# Antibody substitutions against a molybdopterin synthase sulfur carrier subunit

The target was the molybdopterin synthase sulfur carrier subunit from Verrucomicrobiota: MRIKVQFFSYFRDLAGCDGGVEEVPEGASVSVLLARLMARHPRLAAADRCALVAVGVDYAARDRVLADGDEVSLFPPVQGG

The starting Fv, numbered sequentially along each chain, was: VH: EVQLVQSGGDLVQPGGSLRLSCAVSGFTSSSRLMTWVRQAPGRGLEWVSLIIGTGLKIYADSVKGRFTISRDNSKNTLYLQMNSLRVEDTAVYYCARSDGDDSYSDALAYWGQGTLVTVSS VL: DIQMTQSPSALSASVGDRVTITCQASQDVHKYLNWYQQKPGKAPKLLIYDASNLQTGVPSRFSGGGSGTDFTFTISSLQPEDIATYYCHQDFTMEHTFGQGTKVELK

Folding the sequences together gives this model.
């Protein structure tokens, strides 16, 4: 299945682009997607544990199961108040 | 050629509601990020809210639960719905967006003209 | 939130003077710091993005530098049309923050 990915802020520099399409196995989770993104963009590994992830309009946990055509966004952590 | 044209500013009472609009033209692609920034009279710029291309919405703590950002892509228009307005929400409100995808920058390259919202008894 | 503190809050300078404004972030924002000019009654105008890159159409007398937490903005030779308030802005996080502004006036 195909997942649309967008990189924001520091993640754009780490990836060297602002996004793309990733192919993942059917039923893959966000964590599986992140592993594929790090294989494609090795510099992302330096920020893996700090990434905030959104699927569509919602923030998502890394165990969130993805659907074909989902849009996933990566950003730096939000600082607490 | 590129324009952000704002409307909807008014005088309202505390507790009232108002919807601001920002019509966008002259771009060949959708913005990755659109933003509302406000400026109280005689004060500095304050970020209010943003929406990214997927529809994820992020708000400043001062407006969470009261303001809603939204976008109508068919009309190429950004909205800010303001509810439970307070006197401290009095400001000129600007919409702004990044230049698109030419530099990997989300800096606010394009700004609307601003619209005044006055919250007063 | 990341706090952005500009110095000075206001300054007076003569035409031809070198003007320097600093911006300090309360935490590391890498290069994700931008500078805007705002004249009275007008919308802000982007001058510098990603700390040091000059926006298209902006005169070369404007420059920026720094990274991490300490940033500078410089006007190499002040012109009358540069009288404005200048703001720094971080977009490292998705909760953006502006500095309080620096008002530049003629002496």
């Amino acid at each position: 299945m195909r997942i649309k990915v967008q990189f924001f802020s520091y993640f754009r520099d780490l990836a060297g682009c602002d996004g793309g399409v990733e192919e993942v196995p059917e039923g893959a989770s966000v964590s599986v997607l992140l592993a594929r993104l790090m294989a494609r963009h090795p510099r992302l590994a330096a920020a893996d544990r700090c990434a905030l992830v959104a699927v569509g309009v919602d923030y998502a946990a890394r165990d969130r199961v993805l659907a074909d055509g989902d849009e996933v966004s990566l950003f730096p952590p939000v600082q607490g108040g | 050629e590129v324009q952000l044209v704002q409307s909807g500013g008014d005088l309202v009472q505390p507790g009232g509601s108002l919807r601001l609009s920002c019509a966008v033209s002259g771009f060949t692609s959708s913005s990755r990020l659109m933003t509302w920034v406000r400026q109280a009279p005689g004060r500095g710029l304050e970020w209010v809210s943003l929406i990214i291309g997927t529809g994820l919405k992020i708000y400043a703590d001062s407006v969470k639960g009261r303001f809603t950002i939204s976008r109508d892509n068919s009309k190429n228009t950004l909205y800010l719905q303001m509810n439970s307005l307070r006197v401290e929400d009095t400001a000129v409100y600007y919409c702004a967006r990044s230049d698109g995808d030419d530099s990997y920058s989300d800096a606010l390259a394009y700004w609307g003209q601003g619209t005044l919202v006055t919250v007063s008894s | 939130d990341i706090q952005m503190t500009q110095s000075p809050s206001a300054l007076s300078a003569s035409v031809g003077d070198r003007v320097t404004i600093t911006c300090q972030a309360s935490q590391d924002v890498h290069k994700y710091l931008n500078w805007y000019q705002q004249k009275p009654g007008k919308a802000p105008k982007l001058l510098i993005y990603d700390a040091s890159n000059l926006q298209t159409g902006v005169p070369s007398r404007f420059s920026g530098g720094g990274s991490g937490t300490d940033f500078t903005f410089t006007i190499s030779s002040l012109q009358p049309e540069d009288i404005a308030t200048y703001y720094c802005h971080q977009d490292f996080t998705m909760e953006h923050t502006f500095g309080q502004g620096t008002k530049v006036e003629l002496k």

All structures and changes in binding described here were predicted, not measured.

## CDR-H2, CDR-H3 and CDR-L1

The first variant, VH G55->K in CDR-H2, came out far behind the starting design in the prediction. The glycine had only grazed target V57, and with lysine no reliable complex could be modelled. The loop may have needed glycine's small size or backbone freedom.

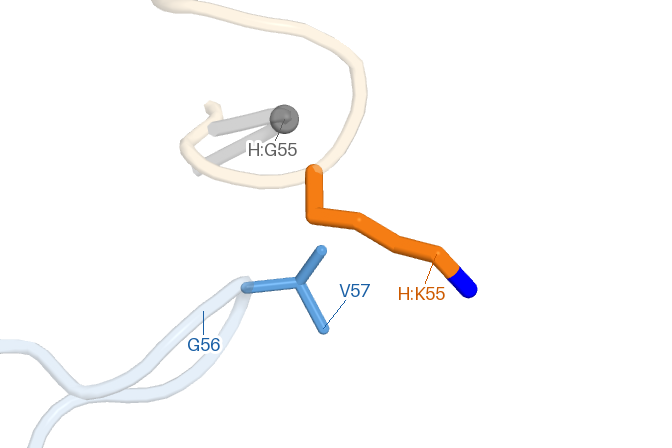
VH G55->K laid onto the parent's pose near target G56 and V57, with the old side chain gray, the new one orange and target residues blue. Only one of the repeated predictions is pictured each time, with dashes for its possible hydrogen bonds; the text goes by what most predictions agree on, which may be fewer bonds.

With VH G55->A and VH S105->T, predicted affinity fell sharply. The original residues had lightly touched target V57 and R12, respectively, and again no pose was dependable. Even a methyl group at VH 55 may have been too much, although the threonine could also have contributed.

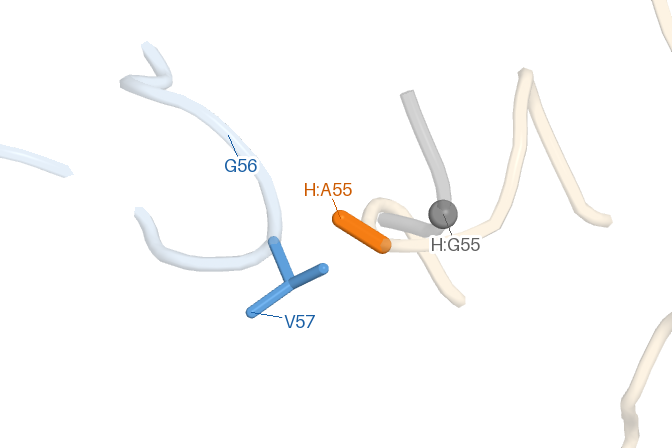
VH G55->A laid onto the parent's pose near target G56 and V57.

VH S103->P with VL Q27->Y came out ahead in the prediction and became the parent. The CDR-H3 proline kept serine's glancing contact with target R12 and added one with D18, while the CDR-L1 tyrosine lost glutamine's packing against target Q79. Proline may have stiffened its loop, but the contacts did not explain the gain.

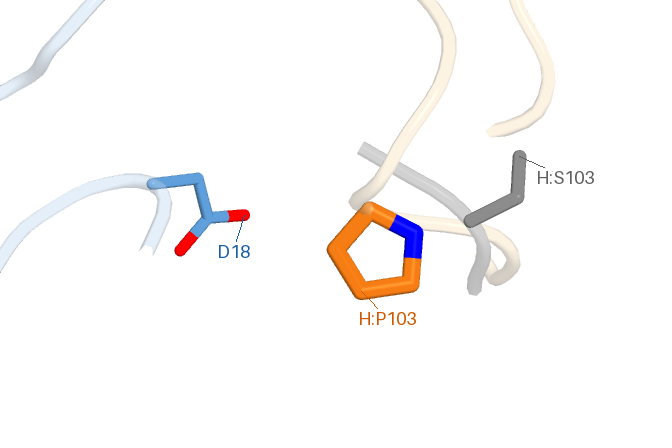
VH S103->P near target D18, with the old binder laid onto the new pose.

Predicted affinity rose with VH G53->P and VH T54->S, and both were carried forward. Proline packed against target Q6, where glycine had made no lasting contact. Serine preserved threonine's hydrogen bond to the target G56 backbone and its packing on G56 and E71. Elsewhere, VH Y104 gained packing on target R12, while VH R32 lost its contacts with target F7, F8 and D18. The added surface at Q6 was a plausible benefit, though neither substitution was tested alone.

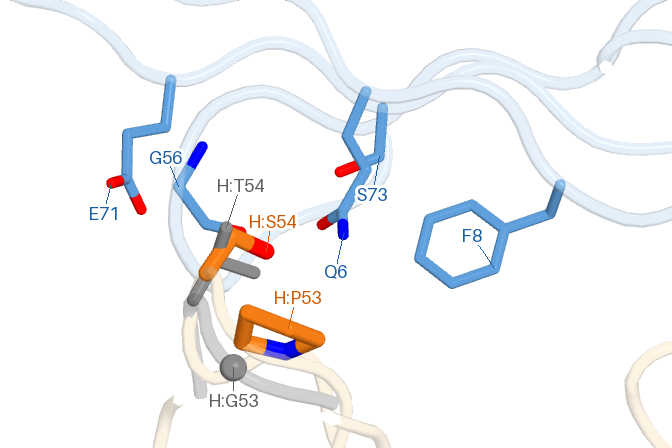
VH G53->P and T54->S with target Q6, F8, G56, E71 and S73.

VH I58->Y with VL Y32->D was expected to reduce affinity greatly. The isoleucine had only brushed target Y59, but VL Y32 had packed on target S9 and Y10 and hydrogen-bonded to their backbones and to D13. The variant gave no trustworthy pose. Removing that ring and putting a negative charge near D13 seemed the likelier cause.

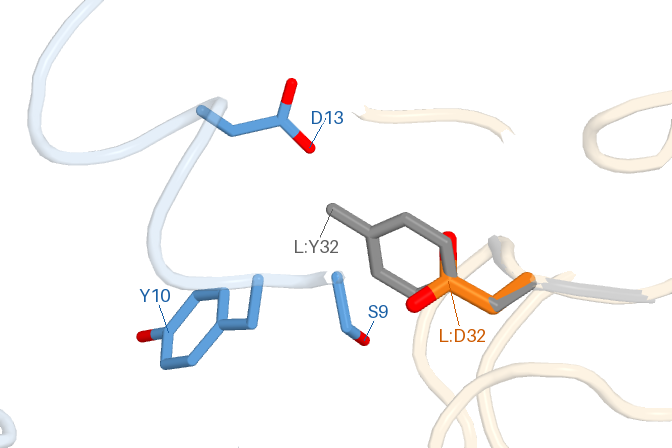
VL Y32->D laid onto the parent's pose near target S9, Y10 and D13.

Combining VH S54->V, VH L56->H and VH Y104->N also sent predicted affinity far down, leaving no credible complex. Valine lacked a hydroxyl for hydrogen bonding to target G56. Histidine was more polar than the leucine that had lain against target V57, D58, Y59 and F75, and asparagine offered less surface than the tyrosine covering target R12, G16 and C17. Any of these could have been responsible.

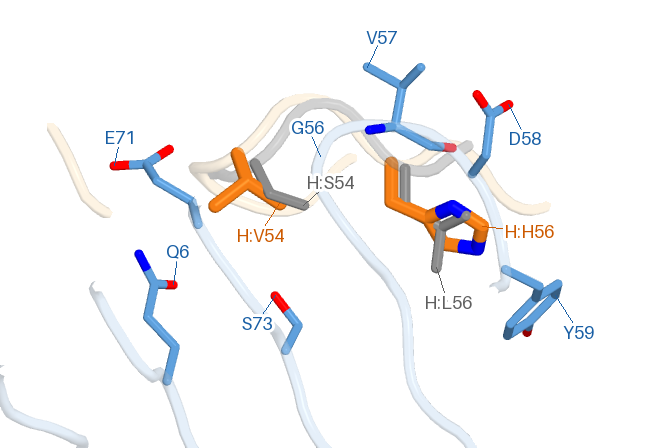
VH L56->H and S54->V with target Q6, G56, V57, D58, Y59, E71 and S73.

VH Y104->M alone was expected to enhance affinity and joined the parent. Methionine kept the packing on target R12 and C17 but gave up tyrosine's contact with G16, including a hydrogen bond to its backbone. That bond was evidently dispensable, and a flexible nonpolar chain perhaps fitted the site better than a rigid ring.

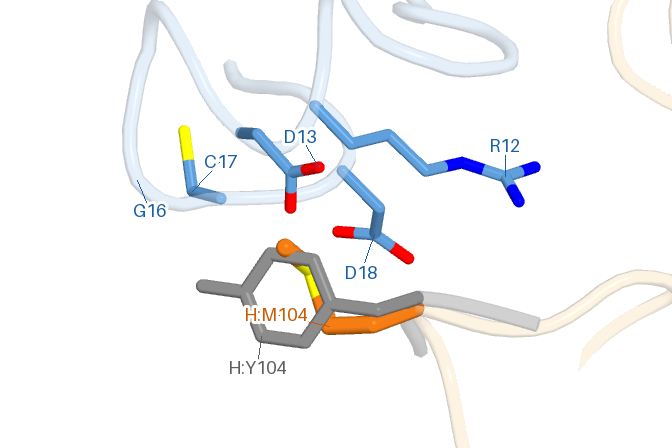
VH Y104->M with target R12, D13, G16, C17 and D18.

## CDR-L3 and the contacts around target R12

VL L33->V with VL M94->I left predicted affinity about level, so the parent stayed. Neither residue at VL 33 made steady contact with the target. In CDR-L3, methionine had packed on target F8 and F75, whereas the shorter isoleucine kept only F75. Meanwhile, VH I58 settled against target Y59.

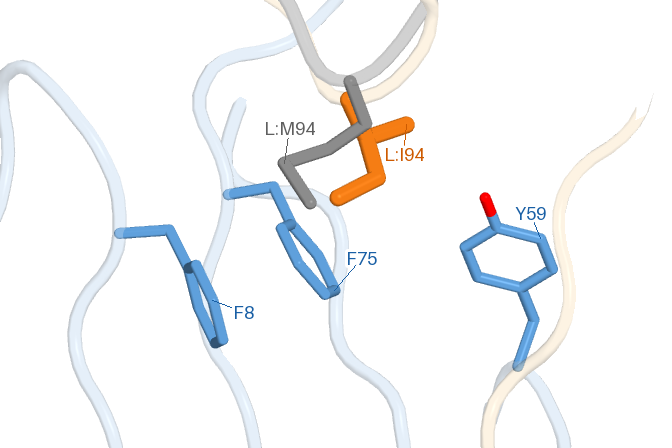
VL M94->I, from the paired variant, with target F8, Y59 and F75.

On its own, VL M94->I again ran even with the parent in the prediction and was not kept. The same contacts shifted, suggesting that nonpolar contact with target F75 was enough here and that VL L33->V had mattered little.

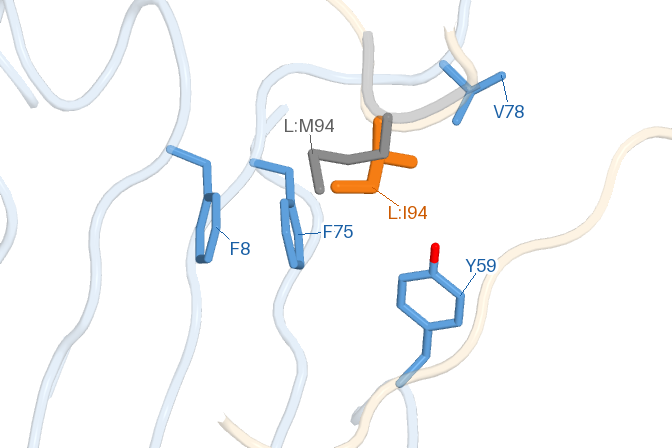
VL M94->I alone, with target F8, Y59, F75 and V78.

Predicted affinity dropped steeply with VH D106->T. The CDR-H3 aspartate had formed a salt bridge with target R12, which neutral threonine merely grazed. VH R32 also no longer sat near the like-charged R12, but any relief did not compensate. This single substitution pointed strongly to the value of the salt bridge.

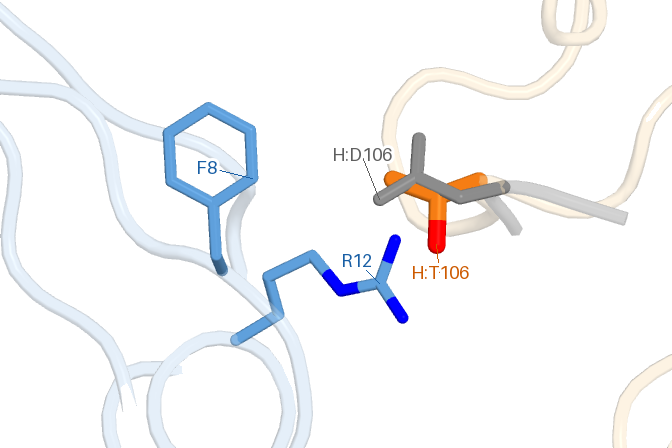
VH D106->T with target F8 and R12.

VH I58->V with VH S105->T made no appreciable difference to predicted affinity and was not adopted. Both positions kept their marginal contacts, with target Y59 and R12 respectively. Since threonine was tolerated here, VH G55->A became the likelier cause of the earlier loss.

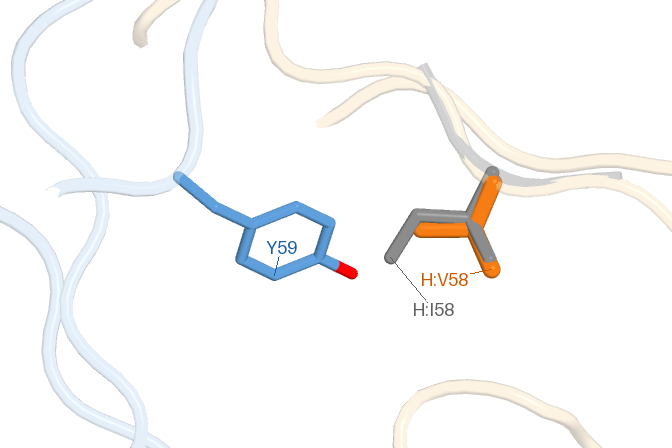
VH I58->V beside target Y59.

VH P53->L with VL F92->Y came out behind in the prediction. Leucine still packed on target Q6, and tyrosine retained phenylalanine's packing on target Y10 and P76 and its backbone hydrogen bond to S9. VL Y32 lost its bond to the target Y10 backbone, while VH R32 regained its contacts with target F7, F8 and D18. These shifts gave no clear explanation.

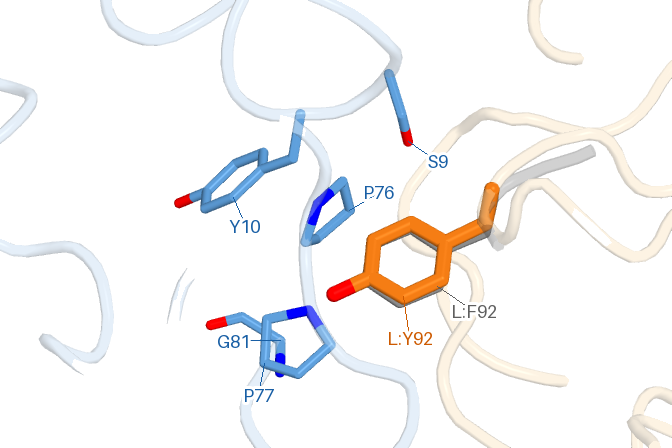
VL F92->Y with target S9, Y10, P76, P77 and G81.

Pairing VL F92->Y with VL M94->I held predicted affinity steady, and the parent was retained. The tyrosine made the same contacts as before, isoleucine kept target F75 but not F8, and VL Y32 again lost its bond to target Y10. That implicated VH P53->L in the previous decline, perhaps because proline shaped CDR-H2 in a way leucine could not.

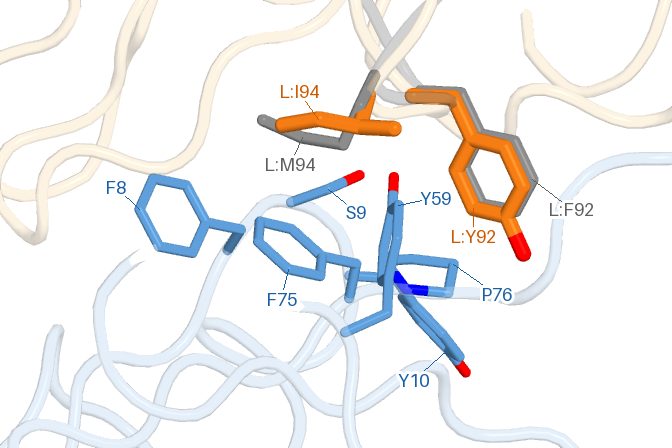
VL F92->Y and M94->I with target F8, S9, Y10, Y59, F75 and P76.

VL K31->N with VL T93->R was expected to reduce affinity. Lysine's salt bridge with target D13 gave way to a faint contact. Threonine had skimmed target P77, and arginine extended this only to light touches on V78, G80 and G81, while VL F92 lost its packing on target P76. Either the missing charge pair or the disturbed packing could have caused the decline.

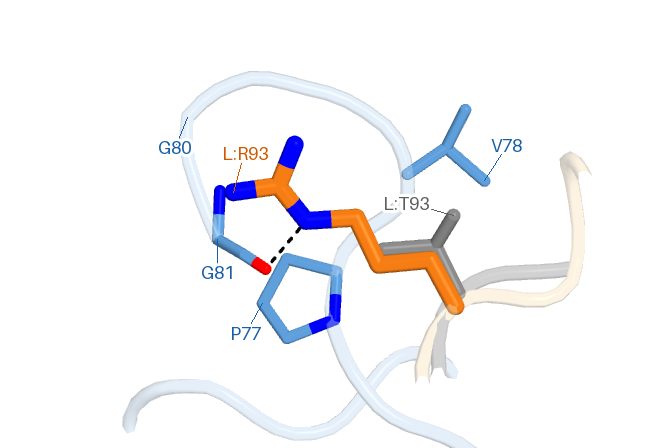
VL T93->R with target P77, V78, G80 and G81.

## The target F8 and F75 face and its surroundings

VH L33->I, VH S98->P and VL M94->I together raised predicted affinity, giving a new parent. VH I33, in CDR-H1, just reached target F8, where leucine had made no steady contact. Neither serine nor proline at VH 98 engaged the target, and VL I94 again kept only F75. Because the VL substitution had been neutral alone, the gain probably involved the VH pair, possibly through loop shape.

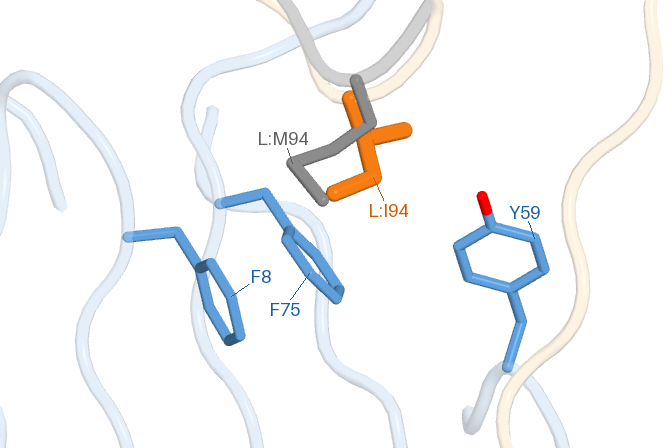
VL M94->I, from the triple variant, with target F8, Y59 and F75.

VH I52->M with VH P53->R fell far behind in the prediction. Methionine still packed on target F8 and F75, but arginine scarcely reached target Q6, and VH L56 lost its packing on target Y59. Replacing two constrained residues with long, flexible ones may have unsettled CDR-H2.

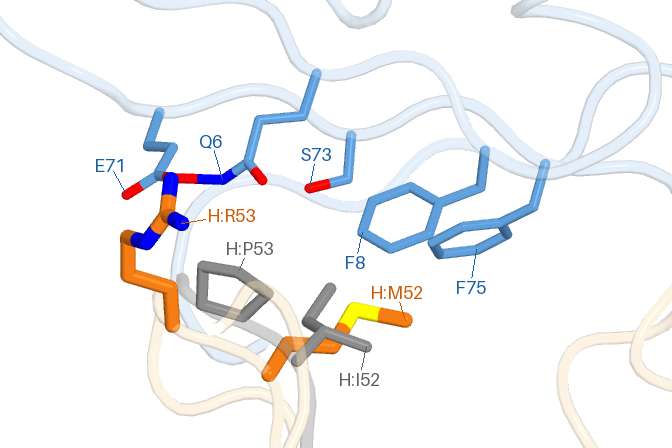
VH I52->M and P53->R with target Q6, F8, E71, S73 and F75.

For VH D106->E with VL Y27->T, predicted affinity fell. Glutamate kept the salt bridge to target R12 and added packing, and the VH M104 backbone gained a hydrogen bond to the same arginine. Threonine packed on target Q79, as the tyrosine by then also did. The contacts did not account for the loss, and neither substitution could be singled out.

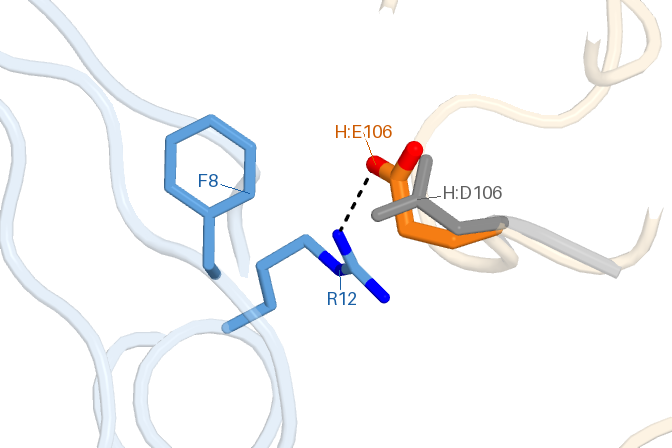
VH D106->E with target F8 and R12.

VH S54->R, VH P103->A and VH D106->Y were together expected to reduce affinity severely, and no convincing pose emerged. The original residues had supplied the hydrogen bond to target G56, packing on D18 and the salt bridge with R12. Losing the charge probably hurt, as it had with threonine, and arginine may have crowded the serine's site.

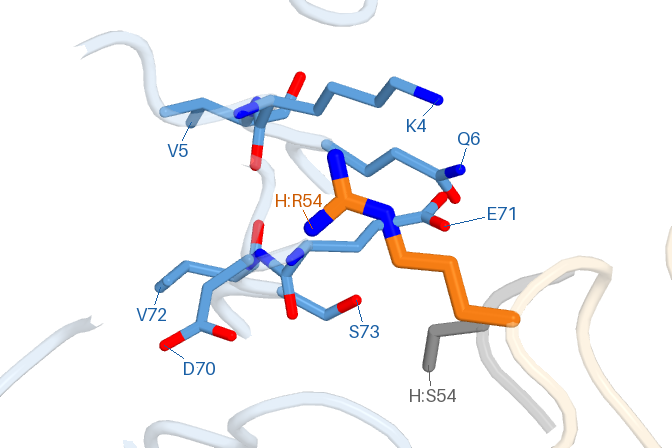
VH S54->R laid onto the parent's pose near target K4, V5, Q6, D70, E71, V72 and S73.

## What the target wants from a binder

The best design carried VH L33->I, G53->P, T54->S, S98->P, S103->P and Y104->M, plus VL Q27->Y and M94->I. It came out far ahead of the start in the prediction, with a confidently modelled interface.

Its sequence was: VH: EVQLVQSGGDLVQPGGSLRLSCAVSGFTSSSRIMTWVRQAPGRGLEWVSLIIPSGLKIYADSVKGRFTISRDNSKNTLYLQMNSLRVEDTAVYYCARPDGDDPMSDALAYWGQGTLVTVSS VL: DIQMTQSPSALSASVGDRVTITCQASYDVHKYLNWYQQKPGKAPKLLIYDASNLQTGVPSRFSGGGSGTDFTFTISSLQPEDIATYYCHQDFTIEHTFGQGTKVELK

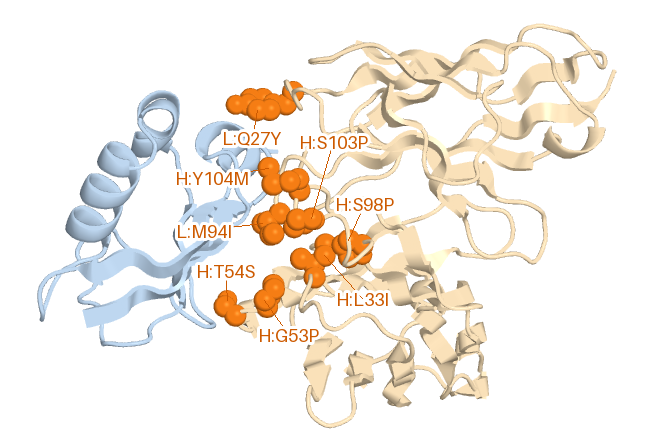
The final complex, with the target pale blue, the binder pale orange and side chains that differ from the start as orange spheres.

The predictions favored nonpolar side chains over target F8 and F75, supplied by VH I52, VH L56 and VL I94. Around them, CDR-H2 did best with proline at VH 53 against target Q6, a small hydroxyl residue at VH 54 for the target G56 backbone, and glycine at VH 55.

On the target's helix, the predictions favored complementary charges: VH D106 for R12, with VH M104 packed alongside, and probably VL K31 for D13. Target S9 and Y10 suited aromatic partners, namely VL Y32 and either phenylalanine or tyrosine at VL 92.

The clearest things to avoid were a neutral residue at VH 106 and a side chain at VH 55. Long side chains at VH 53 or 54 and an acid at VL 32 also looked unfavorable, although they were tested only in combination.